# Reading a nanobody interface with RecA

A tyrosine sits among helices rich in nonpolar side chains, with glutamates nearby, at this site on recombinase RecA from Ursidibacter maritimus. The sequence shown may be one domain of that protein, and the binder is a nanobody. Every structure and outcome here is computed, and none is measured in a lab.

Target sequence: MKKFLTVFALTAGFSANVMAADFPKVCEEYFELAAEWLEKSGQQGEVQKAALDVIKQQFAEVPKDAQEEACKQALVEIKKALGK

Starting nanobody: QVQLVESGGGLVQPGGSLRLSCAASGSISGLLSIGWYRQAPGKQRELVAHILGLFLTIYADSVKGRFTISRDNAKNTVYLQMNSLKPEDTAVYYCNERRYRYDSSLGRAVIEDTSWGQGTQVTVSS

Predicted complex (target, then binder):
């Protein structure tokens, strides 16, 4: 149970100050590319870019092994979206 | 408010497969978090699979390798493909969506709205 994201762990409003969390290198690369993609998204990009910080806070509660696995897959997809 | 409608639940034998669908009444092409939770009788609702924002997909350990979440933004639909089903997967499955907004008072984004579907029953039994 504690290894899984629960409804409570994903619930908004919980502010864990883990903005400097030590994500795997592939996740740091993913978040940089996600910010780049969002910056290219026009008028909605600012709201979506700010929401990325909340998503990082939620993601920080995921176990490191699961973080790395998810980010490897996500990195492939975001590179395709950016034409890289 | 966005409405979420689940379908695809049912009765299946162990080892079988089901595909759940969650149709949203509004666009899911923006940045949001959407996915699936489940609740078995007498237990708390738990994460099954969730897309966090753009491409981050999170799975509960108990379903990794057997379940796959995906979305079709053109159809405003999220899918859960469930393979190799076990009796322990018996539960009501709920679709869940989170949308975000910028809160100028706090100087950061917050979850503006959380929506749940009505649920669809999945029963895995011999």
């Amino acid at each position: 149970m504690k290894k899984f994201l629960t409804v409570f762990a994903l619930t908004a409003g919980f502010s864990a100050n883990v903005m400097a969390a030590d994500f795997p290198k592939v996740c740091e690369e993913y978040f940089e590319l996600a910010a780049e993609w969002l910056e290219k998204s026009g008028q909605q990009g600012e709201v979506q870019k700010a929401a990325l910080d909340v998503i990082k806070q939620q993601f920080a509660e995921v176990p490191k092994d699961a973080q790395e696995e998810a980010c490897k897959q996500a990195l492939v997809e975001i590179k395709k979206a950016l034409g890289k | 408010q966005v409405q979420l409608v689940e379908s695809g639940g049912g009765l299946v034998q162990p080892g079988g497969s089901l595909r759940l669908s969650c149709a949203a009444s509004g666009s899911i092409s923006g940045l949001l978090s959407i996915g699936w939770y489940r609740q078995a009788p007498g237990k708390q609702r738990e994460l099954v699979a969730h897309i966090l924002g753009l491409f981050l997909t999170i799975y509960a350990d108990s379903v990794k390798g057997r379940f796959t979440i995906s979305r079709d933004n053109a159809k405003n639909t999220v899918y859960l493909q469930m393979n190799s089903l076990k009796p322990e997967d018996t539960a009501v499955y709920y679709c869940n969506e989170r949308r975000y907004r910028y809160d100028s008072s706090l100087g950061r984004a917050v979850i503006e709205d959380t929506s749940w579907g009505q649920g669809t029953q999945v029963t895995v039994s011999s």

Residues are numbered sequentially along each chain, not by an antibody scheme. Each step mutates the best design so far, called the template, and is compared with it.

## The binding loops and the target's middle helix

Step 1. What does R98M/Y100D in CDR3 do?

Prediction: The nanobody is expected to bind more weakly, so the template stays. Binder Y100 rests against target A51, V54 and I55, whereas D100 only grazes A51. Binder M98 loses the arginine's faint contacts with target L10 and Q58. Replacing a ring with a short, charged group on a nonpolar patch is a likely cost, though neither mutation is tested alone.

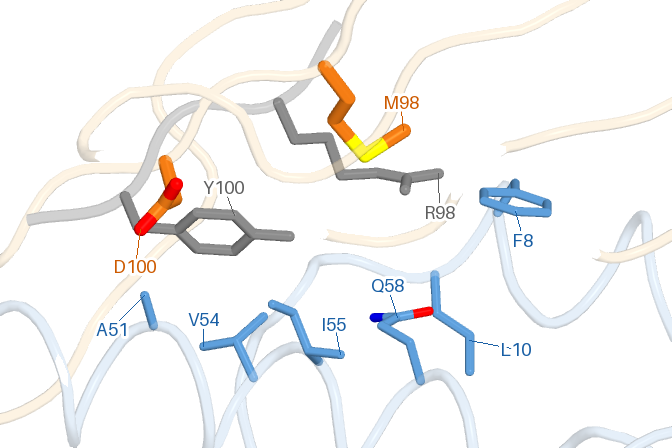
R98M/Y100D near target A51, V54, I55 and Q58, with old side chains in gray, new ones in orange and target residues in blue. In every panel, a dashed line is a polar contact in that particular model; the description keeps to bonds found in a majority of the models.

Step 2. How does L31R/I58L, spanning CDR1 and CDR2, fare?

Prediction: The modelled interaction is about as strong as before, and neither mutation is kept. Binder R31 gives up the leucine's contact with target Q48, and position 58 exchanges target L5, F59 and V62 for F8. New contacts may compensate: binder L32 meets target L38 and I55, and binder G53 makes a backbone hydrogen bond to target Y30.

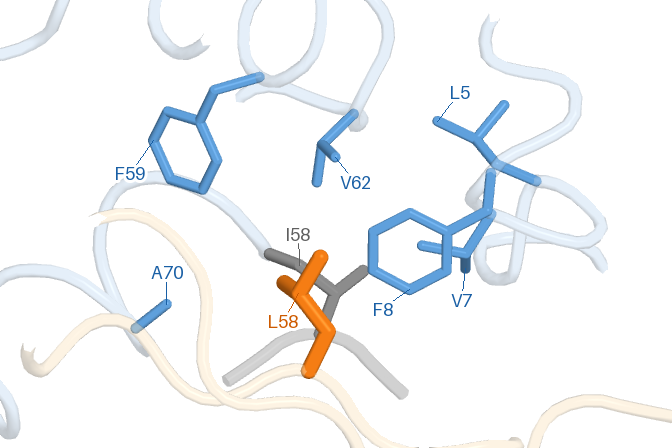
I58L with target L5, F8, F59 and V62.

Step 3. What follows from H50F/R98Y in CDR2 and CDR3?

Prediction: Binding is predicted to change little, and the template stands. Neither histidine nor phenylalanine at binder position 50 holds a lasting contact with the target. Binder Y98 lies against target Q58, which the arginine only brushes, but the closer contact brings no evident net gain.

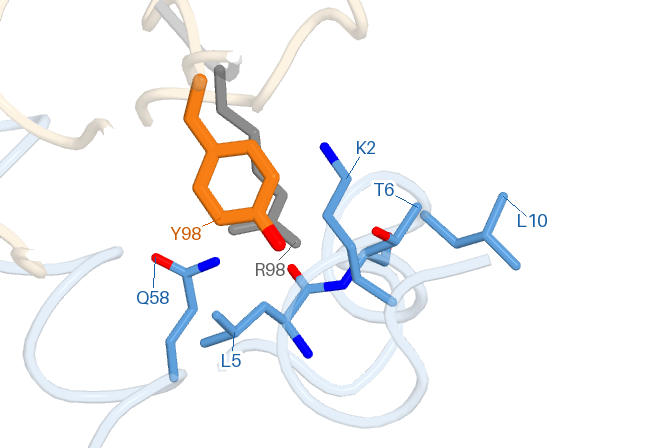
R98Y with target L5, L10 and Q58.

Step 4. What happens with S33P/I111T in CDR1 and CDR3?

Prediction: The modelled interaction gets much weaker, and the pair is dropped. Both original residues lightly touch target Q58. Binder P33 skims target V54 and Q58, while T111 has no stable partner. The nanobody shifts, and its F55 leaves target Y30. Proline restricts the backbone and might reshape the loop, but the small local contact changes do not explain so large a loss.

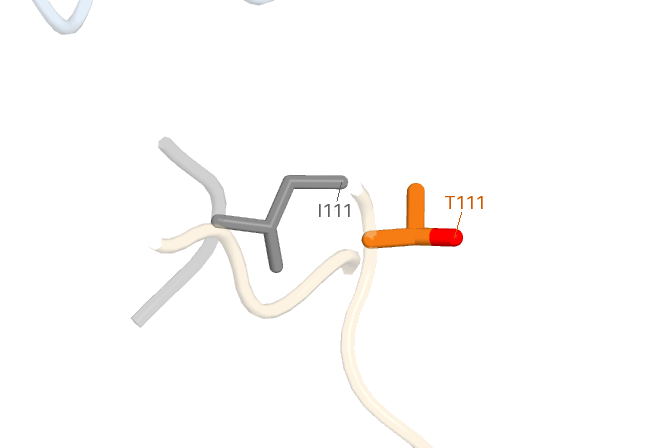
I111T, with the old binder laid onto the new pose and no target residue near enough to draw.

Step 5. What does S33N do on its own?

Prediction: This mutation is predicted to impair binding and is not kept. Binder N33 turns a glancing contact with target Q58 into a hydrogen bond. The nanobody also moves, bringing its Y102 to target E46 and giving its A109 backbone hydrogen bonds to target D53 and Q57. Meanwhile, binder F55 loses both its packing and its hydrogen bond with target Y30, and binder L56 leaves target F31. The new polar contacts apparently do not repay those losses.

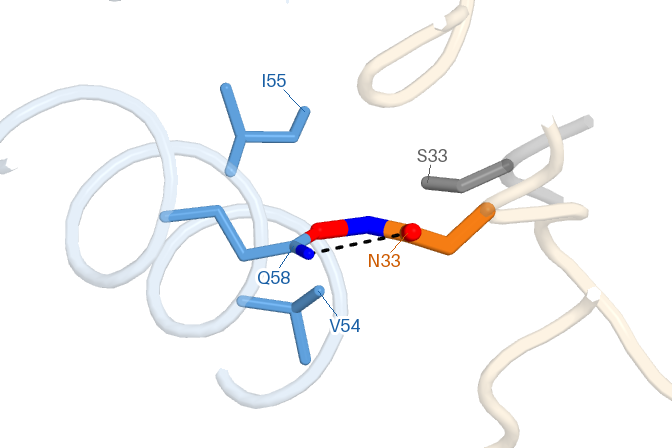
S33N with target V54, I55 and Q58.

## CDR2 and the aromatic patch

Step 6. How does L31R/L54F in CDR1 and CDR2 compare?

Prediction: Computed binding stays roughly level, so the template is unchanged. Binder R31 again loses target Q48. Binder L54 touches target A34, W37 and L38, while the larger F54 retains only W37. In the shifted pose, binder F55 loses its hydrogen bond to target Y30, but binder L32, F55 and L56 gain target A51, W37 and A74, respectively. The exchanges seem to balance.

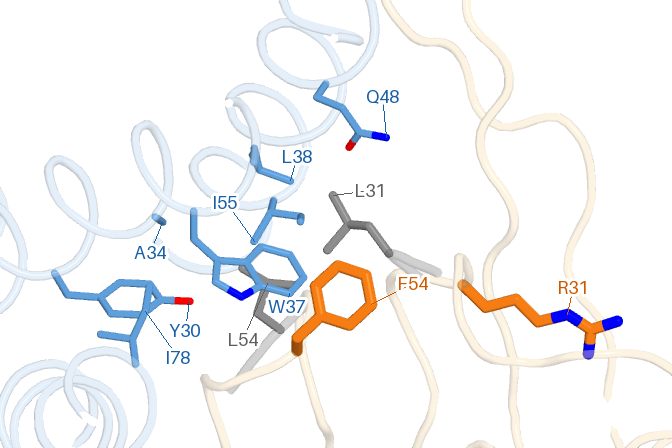
L31R/L54F with target A34, W37, L38 and Q48.

Step 7. What comes of L56I, which swaps a CDR2 leucine for its isomer?

Prediction: The variant is predicted to bind more weakly and is set aside. Binder L56 nestles among target Y30, F31, F59, A70 and C71, but I56 reaches only F59. As the nanobody moves, its L52 and I58 lose target F59 and V62, respectively, although CDR1 gains contacts. Isoleucine branches closer to the backbone, which suggests that this pocket selects for shape as well as hydrophobicity.

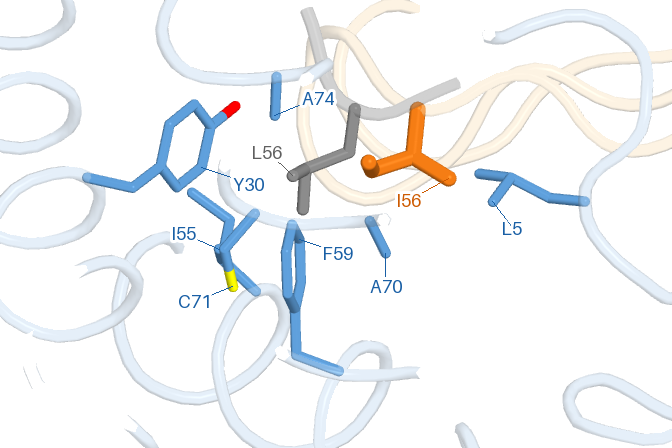
L56I with target Y30, F59, A70 and C71.

Step 8. What is the effect of L52D in CDR2?

Prediction: It is predicted to impair binding severely, and the leucine stays. Binder L52 leans on target F59, whereas D52 lies against target I55. The rearranged complex gains hydrogen bonds from binder S33 to target Q58 and from binder L54 to target Y30, but binder F55 loses its hold on Y30. Placing a carboxylate among nonpolar groups probably strips away water without offering the charge a partner.

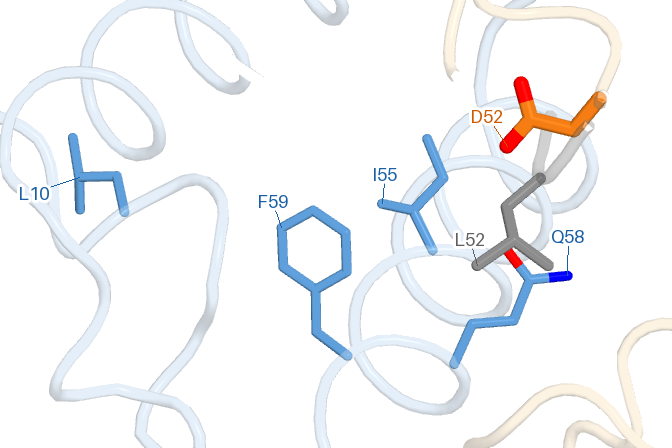
L52D with target I55, Q58 and F59.

Step 9. And G53S, one position along?

Prediction: The modelled interaction becomes far weaker, so the glycine remains. Binder G53 just brushes target I55, while S53 forms a backbone hydrogen bond to target Q58. The pose changes and binder R98 gains a salt bridge to target E61, yet binder L52 and F55 separate from target F59 and Y30, respectively. Glycine's small size or backbone freedom may let its neighbours seat properly.

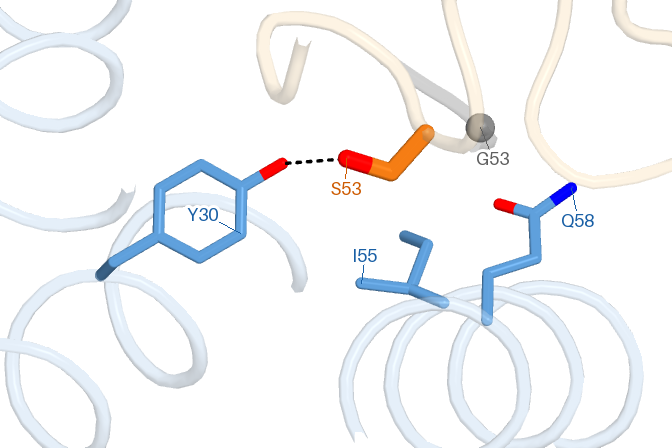
G53S with target Y30, I55 and Q58.

Step 10. What does T57K in CDR2 change?

Prediction: The nanobody is predicted to bind more tightly, and T57K enters the template. Binder T57 makes only slight contact with target A70 and Q73, whereas the long, positive K57 forms a salt bridge with target E77. Elsewhere, binder L32 gains target V54 and I55, and binder Y102 gains target E46. Some contacts go, including the hydrogen bond from binder F55 to target Y30. Charge pairing plausibly helps, though the repacking may also contribute.

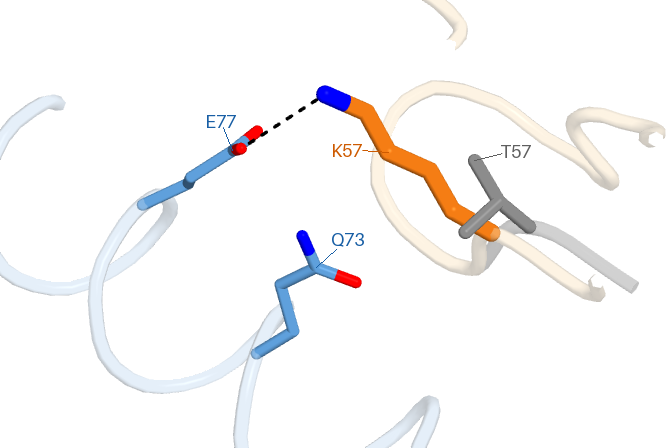
T57K with target Q73 and E77.

Step 11. How does L52I/R98Y in CDR2 and CDR3 affect this template?

Prediction: The pair is expected to impair binding and is not carried forward. In this template, binder L52 contacts target I55, Q58 and F59, and I52 keeps the first two but loses F59. Binder position 98 trades a faint contact with target L10 for packing against L5. The pose shifts, adding a hydrogen bond between binder S33 and target Q58. Losing F59 may matter, but the two mutations' effects are not separated here.

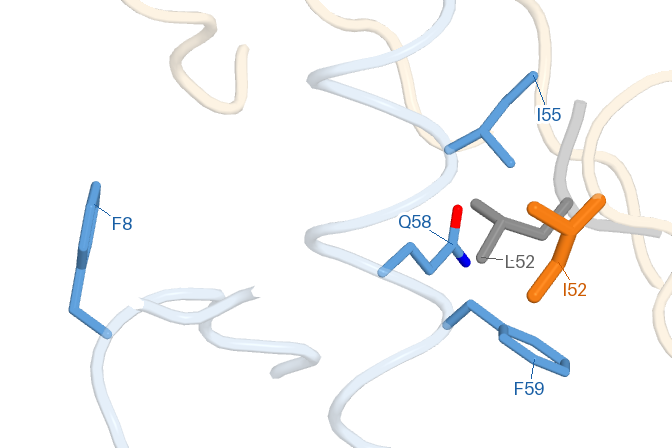
L52I with target I55, Q58 and F59.

## The rim and centre of the site

Step 12. What happens when G30N/G107R replaces glycines in CDR1 and CDR3?

Prediction: The modelled interaction gets stronger, and both mutations join T57K in the template. Neither glycine has a persistent target contact, nor does binder N30. Binder R107 forms a salt bridge with target E46, and the adjusted pose brings binder A109 against target V54. The new charge pair is an appealing explanation, but neither mutation can be credited alone.

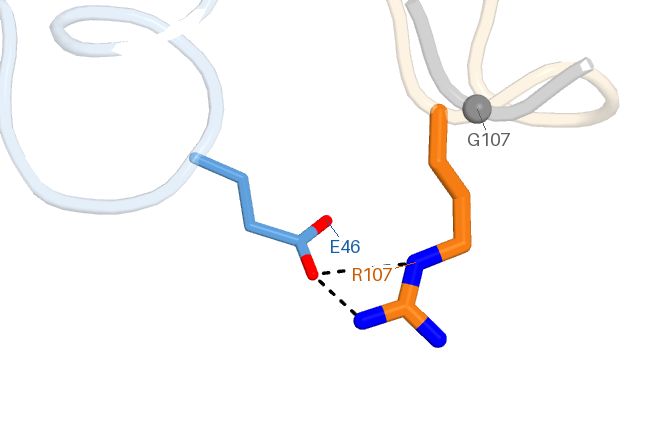
G107R with target E46.

Step 13. What does F55L/Y102K in CDR2 and CDR3 do?

Prediction: This design is predicted to bind more weakly, and the template holds. Binder F55 spans target Y30, W37, A74, E77, I78 and A81, and the smaller L55 misses W37 and A81. Binder Y102 hydrogen-bonds to target E46 and lies along E46, V47 and A50, while K102 keeps only V47. Binder A109 also loses target V54. Either missing ring could contribute, and the lysine makes no salt bridge with target E46 despite its charge.

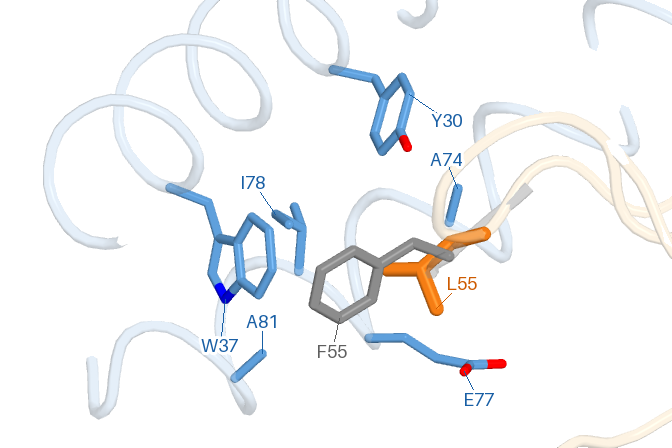
F55L with target Y30, W37, A74, E77, I78 and A81.

Step 14. How does L52I behave by itself?

Prediction: Predicted binding is essentially unchanged, and the template keeps leucine. Both side chains contact target Q58 and F59. Isoleucine seems tolerable when the F59 contact survives, which it does not in step 11. Because the templates differ, this result does not pin that earlier loss on R98Y.

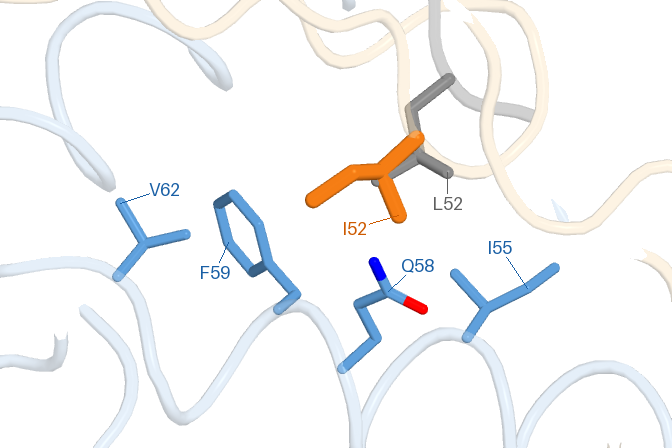
L52I with target I55, Q58, F59 and V62.

Step 15. What results from K57T/E112G in CDR2 and CDR3?

Prediction: The modelled interaction holds about steady, and the pair is not adopted. Binder position 57 exchanges its salt bridge with target E77 for a hydrogen bond to target Q73. Position 112 has no regular target partner in either form. The hydrogen bond or the removal of a negative charge may compensate, so the lysine does not appear indispensable in this setting.

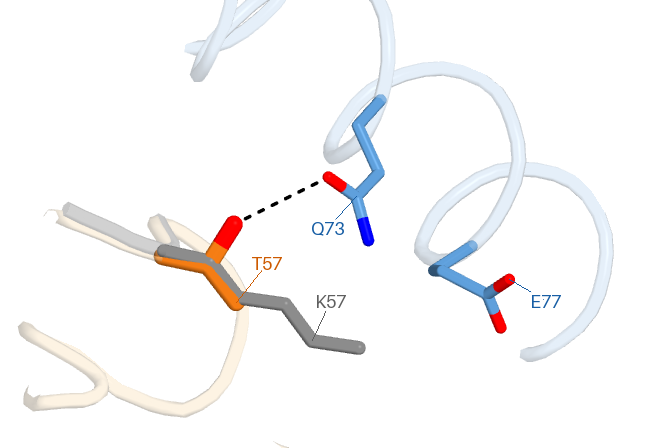
K57T with target Q73 and E77.

Step 16. How does F55V/Y102H in CDR2 and CDR3 turn out?

Prediction: These mutations are predicted to impair binding and are discarded. Binder V55 retains target Y30, A74 and E77 but falls short of W37, I78 and A81. Binder H102 loses the tyrosine's contacts with target E46, V47 and A50, and the salt bridge from binder R107 to E46 disappears. As in step 13, reduced surface coverage is a plausible cause, with each position's share unknown.

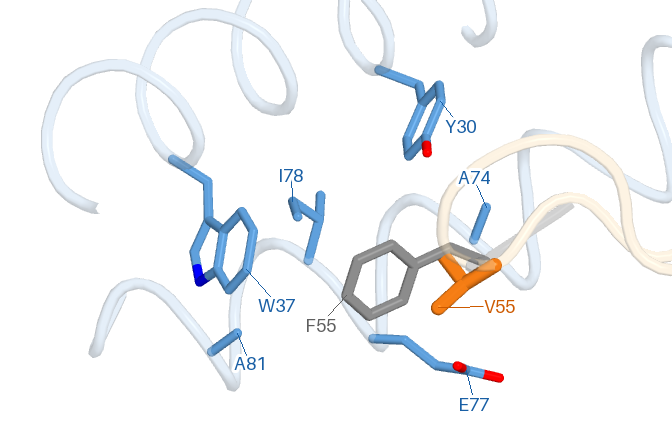
F55V with target Y30, W37, A74, E77, I78 and A81.

## The whole interface

The best design overall comes from step 12 and carries G30N/T57K/G107R. It is predicted to bind far more tightly than the starting nanobody, and its interface is modelled with confidence.

Final nanobody: QVQLVESGGGLVQPGGSLRLSCAASGSISNLLSIGWYRQAPGKQRELVAHILGLFLKIYADSVKGRFTISRDNAKNTVYLQMNSLKPEDTAVYYCNERRYRYDSSLRRAVIEDTSWGQGTQVTVSS

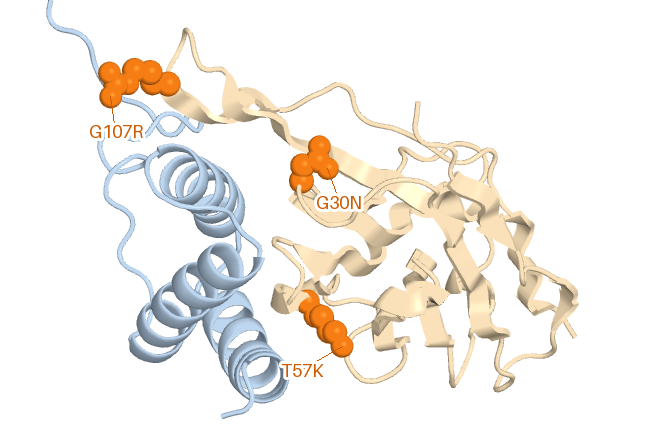
The final complex, with the target in pale blue, the binder in pale orange and the G30N/T57K/G107R side chains as orange spheres.

The predictions favor a hydrophobic CDR2 fitted against the target's aromatic residues. That means leucine at binder position 56 beside target Y30, F31 and F59, leucine or sometimes isoleucine at 52 against target F59, and glycine at 53. Binder F55 and Y102 are favored as a pair, covering the target surfaces around W37 and V47, respectively. Binder Y100 adds a ring against target A51 and V54, though its support also comes from a paired mutation.

Around this core, the predictions favor long, positive side chains at binder positions 57 and 107, facing target E77 and E46. Threonine at 57 does about as well alongside E112G, and R107 is only tested with N30. The changes to avoid are aspartate at binder position 52 and probably 100, serine at 53, isoleucine at 56, and asparagine or possibly proline at 33. An added hydrogen bond is not predicted to pay off when it comes at the expense of CDR2 packing against target Y30 or F59.